# Antibody Fv variants against a molybdopterin synthase sulfur carrier subunit

The target is the molybdopterin synthase sulfur carrier subunit from unclassified Theionarchaea: MKVKFLGWIASLAGRREMDVAVETPVQLKEILPFSLRERNIIVIVNNKPGSEETVVKDNDHVTLMPVISGG

The starting Fv, with heavy (H:) and light (L:) chains each numbered sequentially: VH: EVQLVQSGAEVKKPGESLKISCKGSGYTKGIRVIGWVRQMPGKGLEWMGMINIIISEIRYSPSFQGQVTISADKSITTAYLQWSSLKASDTAMYYCARGVSYRSVFVYDPWGQGTLVTVSS VL: DIVMTQTPLSSPVTLGQPASISCRSSQSLVDIYGNNVLSWLQQRPGQPPRLLIYKASTRASGVPDRFSGSGAGTDFTLKISRVEAEDVGVYYCMQDLHNTLTFGGGTKVEIK

Backbone model:
Amino acid sequence: MKVKFLGWIASLAGRREMDVAVETPVQLKEILPFSLRERNIIVIVNNKPGSEETVVKDNDHVTLMPVISGG
Amino acid sequence: EVQLVQSGAEVKKPGESLKISCKGSGYTKGIRVIGWVRQMPGKGLEWMGMINIIISEIRYSPSFQGQVTISADKSITTAYLQWSSLKASDTAMYYCARGVSYRSVFVYDPWGQGTLVTVSS
Amino acid sequence: DIVMTQTPLSSPVTLGQPASISCRSSQSLVDIYGNNVLSWLQQRPGQPPRLLIYKASTRASGVPDRFSGSGAGTDFTLKISRVEAEDVGVYYCMQDLHNTLTFGGGTKVEIK
């Protein structure tokens, strides 16, 4: 699974991307950096809206991006 | 089934260093987050911090930031709790627990058996 | 930090009678998804803590149905409908909202 961190999220995560092996489907929150758990962030999974509760698999592409305005 | 096995009891003197361990066994692929909890004699539970061993991210309780070091060795599914210089007030039971998501809520389950650390002159 | 206040500190109970433990948080424990991020732990004498209840009211696997959790927001309750000898111990509420986990001070359940 590939994860991209956009904007200030990359600074909090300490990286712009990571590759994570997902051997069995799991909720994104189990592999999400702790620094992002309390943040209002936009989660995109395979170019579709998602959340921390989204079940992810090894071939998924996840993008995490800031909420810019208006929520 | 996941189990956490902690290193044995320690008797130390003030100023000595110490590193205790929490090793995962059973279904170790289900172990991504390990938390550490202190229980002083006759007292309640205090969260010290946690580590995500998959992404190497550590979170400390504000009360323990700079007081201990949390680390892990992913290759053996083991988390560590370390002091550079023990104090008598570090005398306590130390538990590890697996952080996991049940129905979208993060919990600690299971818990290790505990490691008793005694620091005295 | 979110402060968790438990009452009572000690709950002596006649065997077979109910027990009720309260946990109050200094701020709401509802996450951005609407979940109450509140768990209950049991610590029997000389044993590590054990998960009893999570998500305020969901029993963990292997927990008897005499244990029930209720409440939302800032006020939560653990009930034991019929206390047995094996229920002696200290019960803790726990929250993990906002990356900093905190516990209540504990409630000792004992047989009188």

Every structure and binding outcome here is computed, and none comes from an experiment.

## Serine in place of L:Tyr33

The starting Fv is the first template, the running best against which a trial is judged. Its L:Tyr33, in CDR-L1, rests against target Glu52 and Glu53. Serine is predicted to be tolerated, and the template stays. A new hydrogen bond to target Glu53 may offset the lost ring, although L:Asn35 and L:His98 also lose contacts.

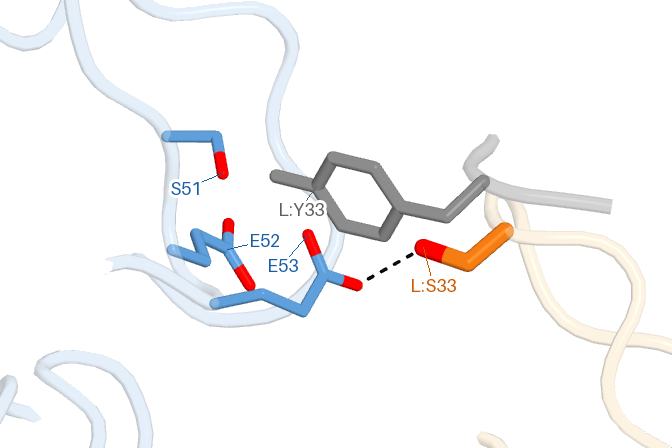
Serine (orange) in place of L:Tyr33 (gray), with target Ser51, Glu52 and Glu53 in blue. The close-ups each come from a single predicted structure, whose polar contacts are dashed; the description keeps to bonds found in a majority of the models.

## Tyrosine in place of H:Arg32

H:Arg32 in CDR-H1 forms a salt bridge with target Glu30. Tyrosine is predicted to be neutral and is not adopted. Its ring lies against target Val26 and Ile31, while H:Ser101, L:Asn35 and L:His98 lose hydrogen bonds. Nonpolar gains and polar losses appear to balance.

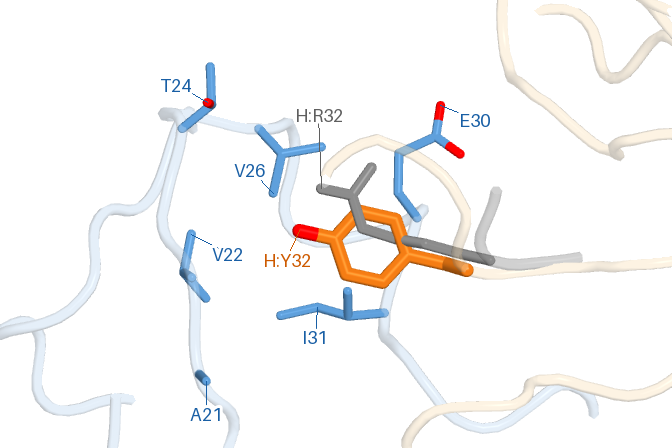
Tyrosine in place of H:Arg32, with target Val26, Glu30 and Ile31.

## Methionine in place of H:Glu57 and tyrosine in place of H:Ser104

H:Glu57 in CDR-H2 touches target Pro33 and Phe34 and hydrogen-bonds to the Phe34 backbone and to Ser35. H:Ser104 in CDR-H3 bonds to target Gln27 and Lys29 and touches Glu53. The double mutation ranks level with the template and is left behind.

The Fv docks differently, with H:Met57 against target Glu38 and H:Tyr104 against target Leu12, its backbone bonded to target Ser35. The tie therefore says little about either mutation in the original pose.

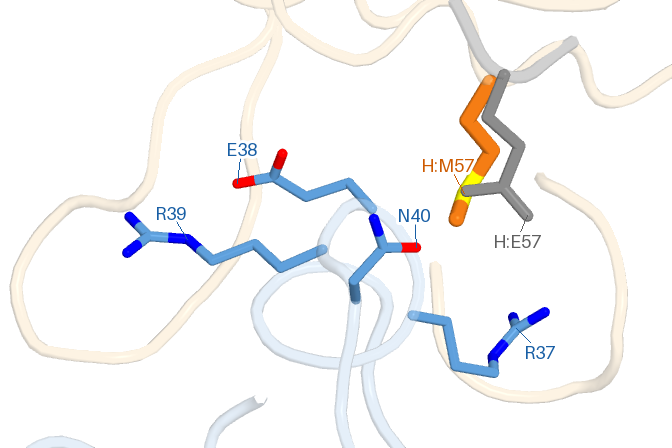
Methionine in place of H:Glu57, with target Arg37 to Asn40 and the old binder laid onto the new pose.

## Valine in place of H:Glu57

This trial changes only the glutamate that bonds to target Phe34 and Ser35. The variant is predicted to bind worse and is dropped. It has no reliable modelled pose, but a plausible cause is that a valine side chain cannot accept those hydrogen bonds.

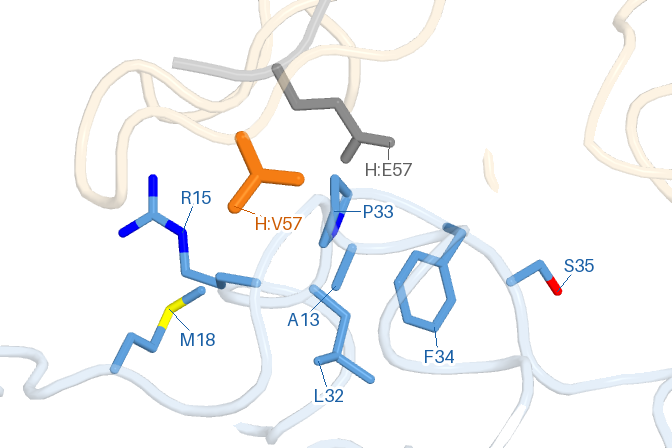
Valine in place of H:Glu57, with target Pro33, Phe34 and Ser35.

## Histidine in place of H:Tyr27

H:Tyr27 in CDR-H1 only grazes target Thr24. Histidine is predicted to be harmless, leaving the template unchanged. It makes no persistent target contact, and there is probably little to lose here in this template.

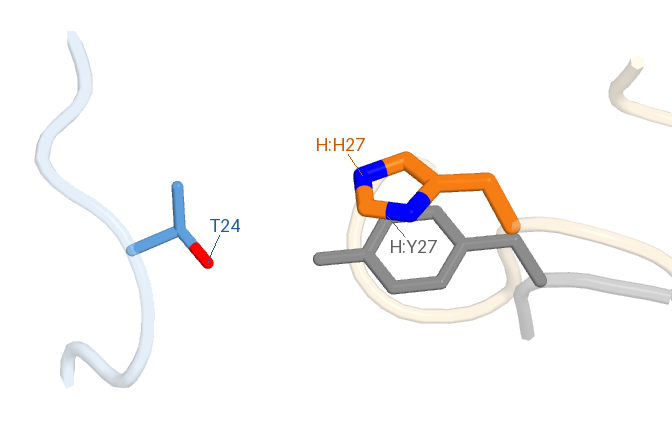
Histidine in place of H:Tyr27, with target Thr24.

## Glutamine in place of L:His98

L:His98 in CDR-L3 leans on target Glu38 and bonds to it through its own backbone. Glutamine ranks about the same and is not kept. It hardly reaches Glu38, and several heavy-chain hydrogen bonds disappear. New contacts from H:Arg32 to target Val26 and from L:Ile32 to target Glu38 may compensate.

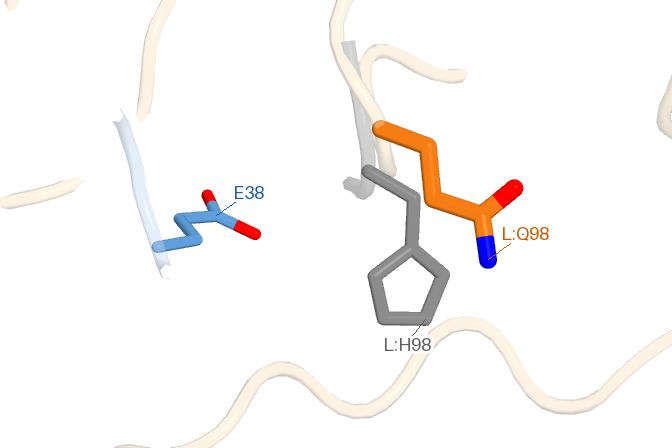
Glutamine in place of L:His98, with target Glu38.

## Aspartate in place of H:Glu57 and glycine in place of L:Asn99

Both old residues touch target Phe34 and bond to its backbone, and L:Asn99 in CDR-L3 also contacts target Arg37 and Glu38. Together the mutations are predicted to be advantageous, and this variant becomes the template.

H:Asp57 retains the packing against target Pro33 and Phe34 and the bond to the Phe34 backbone, while L:Gly99 just brushes target Arg37. H:Asn52 gains a bond to the target Glu30 backbone, H:Ile55 reaches target Val20 and H:Arg32 reaches target Val26, although some light-chain contacts go. Smaller residues may let the heavy chain settle closer, but neither mutation can be credited alone.

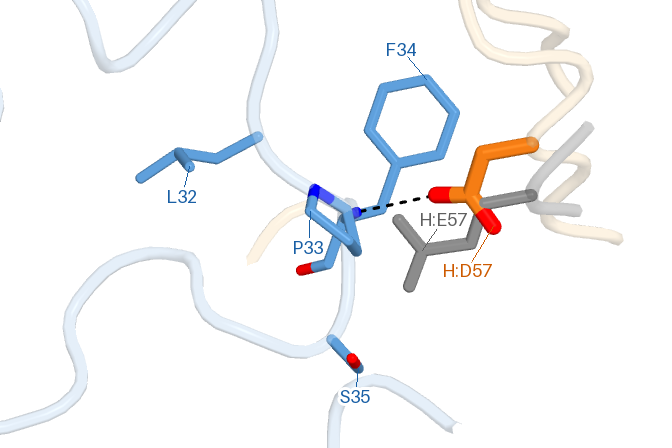
Aspartate in place of H:Glu57, with target Leu32 to Ser35.

## Phenylalanine in place of L:Leu97

L:Leu97 in CDR-L3 makes only glancing contact with target Glu38. Phenylalanine is predicted to be neutral, so leucine stays. The ring is just as marginal, suggesting that the extra bulk finds nothing to fill.

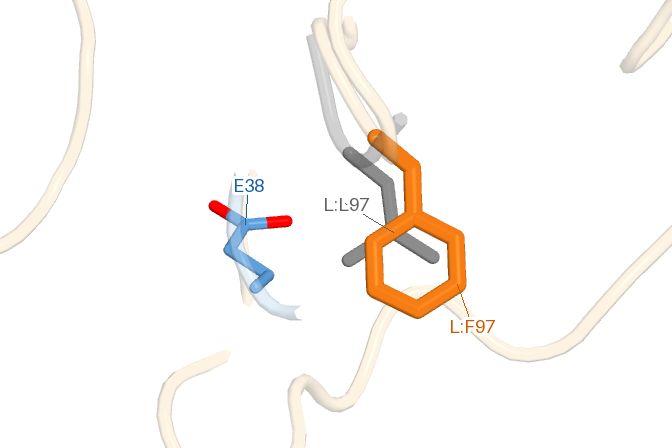
Phenylalanine in place of L:Leu97, with target Glu38 and the old binder laid onto the new pose.

## Lysine in place of L:Leu97

The same leucine at the fringe of target Glu38 now gives way to a positive charge. This is predicted to be tolerated, without displacing the template. Lysine lies against Glu38 but forms no salt bridge, which may explain the lack of gain.

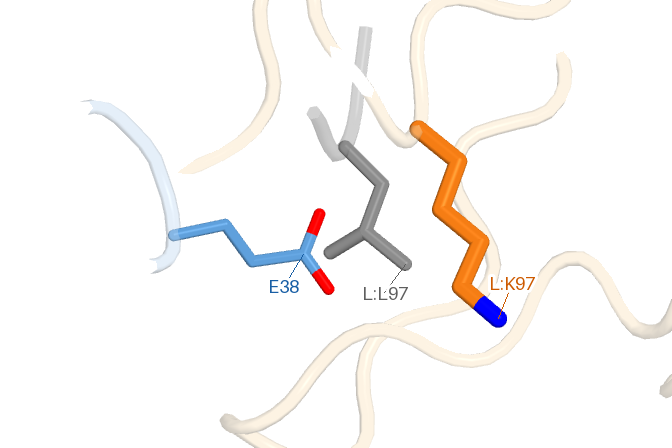
Lysine in place of L:Leu97, with target Glu38.

## Phenylalanine in place of H:Ile51 and methionine in place of H:Asn52

In CDR-H2, H:Ile51 skims target Phe34, while H:Asn52 presses against it and bonds to the target Glu30 backbone. The pair is predicted to be severely damaging and is discarded. No dependable pose emerges. The lost bonding group or the added bulk could be responsible, and this trial cannot separate them.

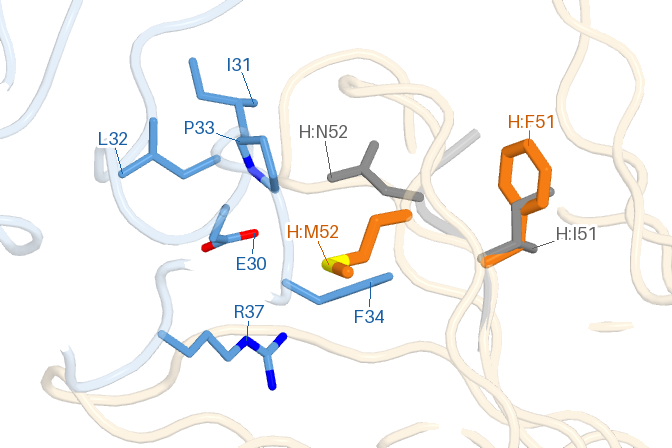
Phenylalanine and methionine in place of H:Ile51 and H:Asn52, laid onto the template's pose, with target Glu30 to Phe34 and Arg37.

## Tyrosine in place of H:Arg32, alongside H:Asp57 and L:Gly99

In the current template, H:Arg32 touches target Val26 as well as pairing with Glu30. Tyrosine now ranks better and is carried forward. Its ring covers target Val26, Glu30 and Ile31, without the hydrogen-bond losses elsewhere that accompany its earlier, neutral trial. Its value thus seems to depend on how H:Asp57 and L:Gly99 seat the Fv.

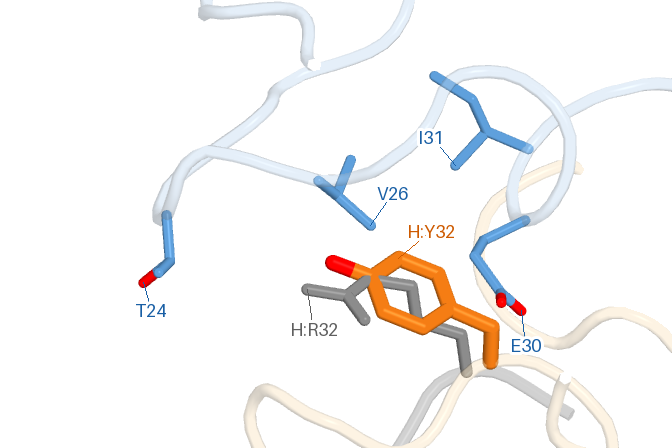
Tyrosine in place of H:Arg32, with target Thr24, Val26, Glu30 and Ile31.

## Methionine in place of H:Asp57

H:Asp57 sits against target Pro33 and Phe34, bonded to the Phe34 backbone. With methionine, the Fv is predicted to bind far worse, so aspartate stays. No trustworthy pose is found. As with valine, losing the backbone bond is a likely cause; the earlier tie involving methionine comes with a second mutation and another pose.

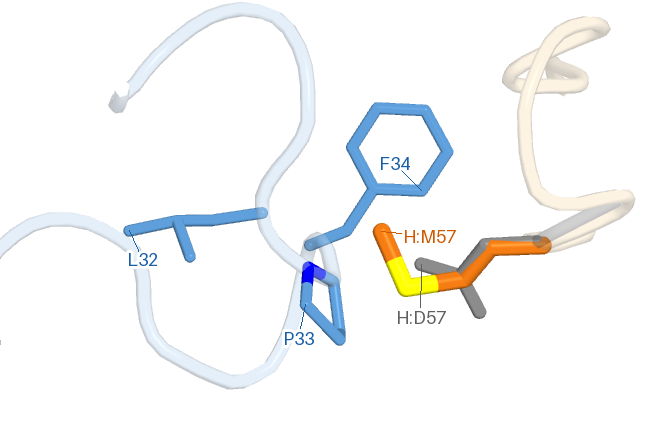
Methionine in place of H:Asp57, laid onto the template's pose, with target Leu32, Pro33 and Phe34.

## Aspartate in place of H:Ser101

H:Ser101 in CDR-H3 touches target Lys29, and its backbone bonds to target Glu30. Aspartate is predicted to be strongly deleterious and is rejected. It forms a salt bridge with Lys29 but loses the bond to Glu30. That loss, perhaps with repulsion from Glu30, apparently outweighs the new charge pair.

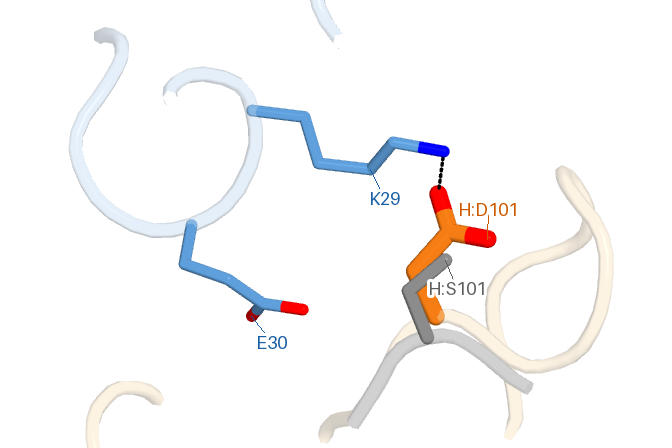
Aspartate in place of H:Ser101, with target Lys29 and Glu30.

## Serine in place of L:Asp31

L:Asp31 in CDR-L1 lies close to target Glu38, which is also negative. Serine is predicted to be highly beneficial and joins the template. It scarcely touches Glu38, but H:Tyr32 now reaches target Val22, H:Phe106 target Lys29 and L:Ile32 target Asn40, while H:Ile55 leaves target Leu32. Relief of repulsion probably lets the surrounding loops fit more closely.

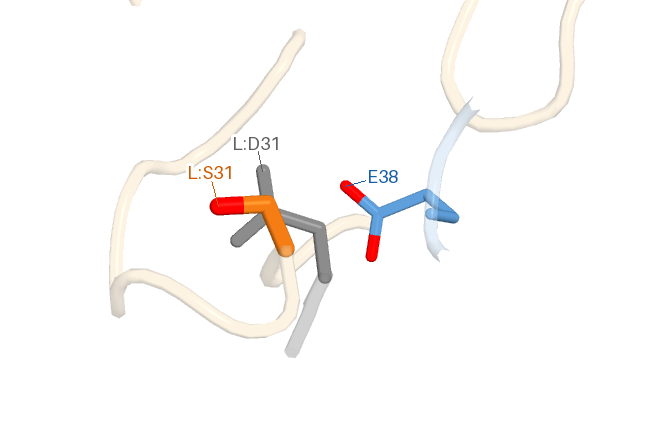
Serine in place of L:Asp31, with target Glu38.

## Glycine in place of H:Asn52

H:Asn52 bonds to the target Glu30 backbone and rests against target Phe34. Glycine is predicted to be very harmful, and the template stands. The bond and most of the packing vanish, H:Tyr27 loses its bond to target Thr24, and H:Ile55 loses target Arg15 and Ile31. The asparagine seems to steady both its own loop and CDR-H1.

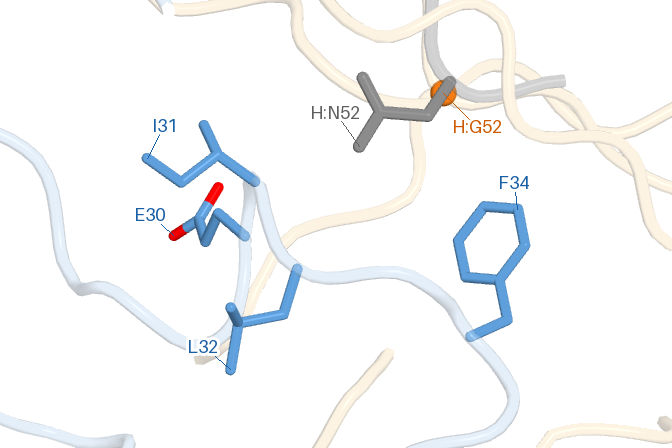
Glycine in place of H:Asn52, with target Glu30, Ile31, Leu32 and Phe34.

## H:Tyr32, H:Asp57, L:Ser31 and L:Gly99 together

The best design of the series carries these four mutations, has a confidently modelled interface and ranks far better than the start: VH: EVQLVQSGAEVKKPGESLKISCKGSGYTKGIYVIGWVRQMPGKGLEWMGMINIIISDIRYSPSFQGQVTISADKSITTAYLQWSSLKASDTAMYYCARGVSYRSVFVYDPWGQGTLVTVSS VL: DIVMTQTPLSSPVTLGQPASISCRSSQSLVSIYGNNVLSWLQQRPGQPPRLLIYKASTRASGVPDRFSGSGAGTDFTLKISRVEAEDVGVYYCMQDLHGTLTFGGGTKVEIK

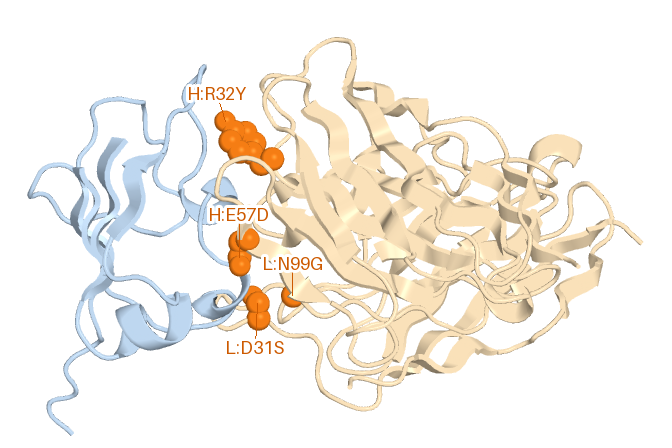
The whole complex, with the target pale blue, the binder pale orange and side chains that differ from the start as orange spheres.

The predictions favor a binder that surrounds target Phe34, here with H:Val33, H:Met50, H:Asn52, H:Asp57 and H:Arg59, and that offers short polar side chains at H:52 and H:57 to the target backbone. They favor nonpolar cover nearby, with H:Ile55 on target Met18, Val20, Ile31 and Pro33 and, given H:Asp57 and L:Gly99, tyrosine at H:32 on target Val22, Val26 and Ile31. Small, uncharged serine suits H:101 beside target Lys29 and Glu30, and L:31 beside target Glu38. L:Asp96 supplies a salt bridge to target Arg37.

The substitutions tried at H:27, L:33, L:97 and L:98 make little predicted difference. The changes to avoid in this pose are nonpolar side chains at H:57, removal of the H:Asn52 side chain, and negative charge at H:101 or L:31.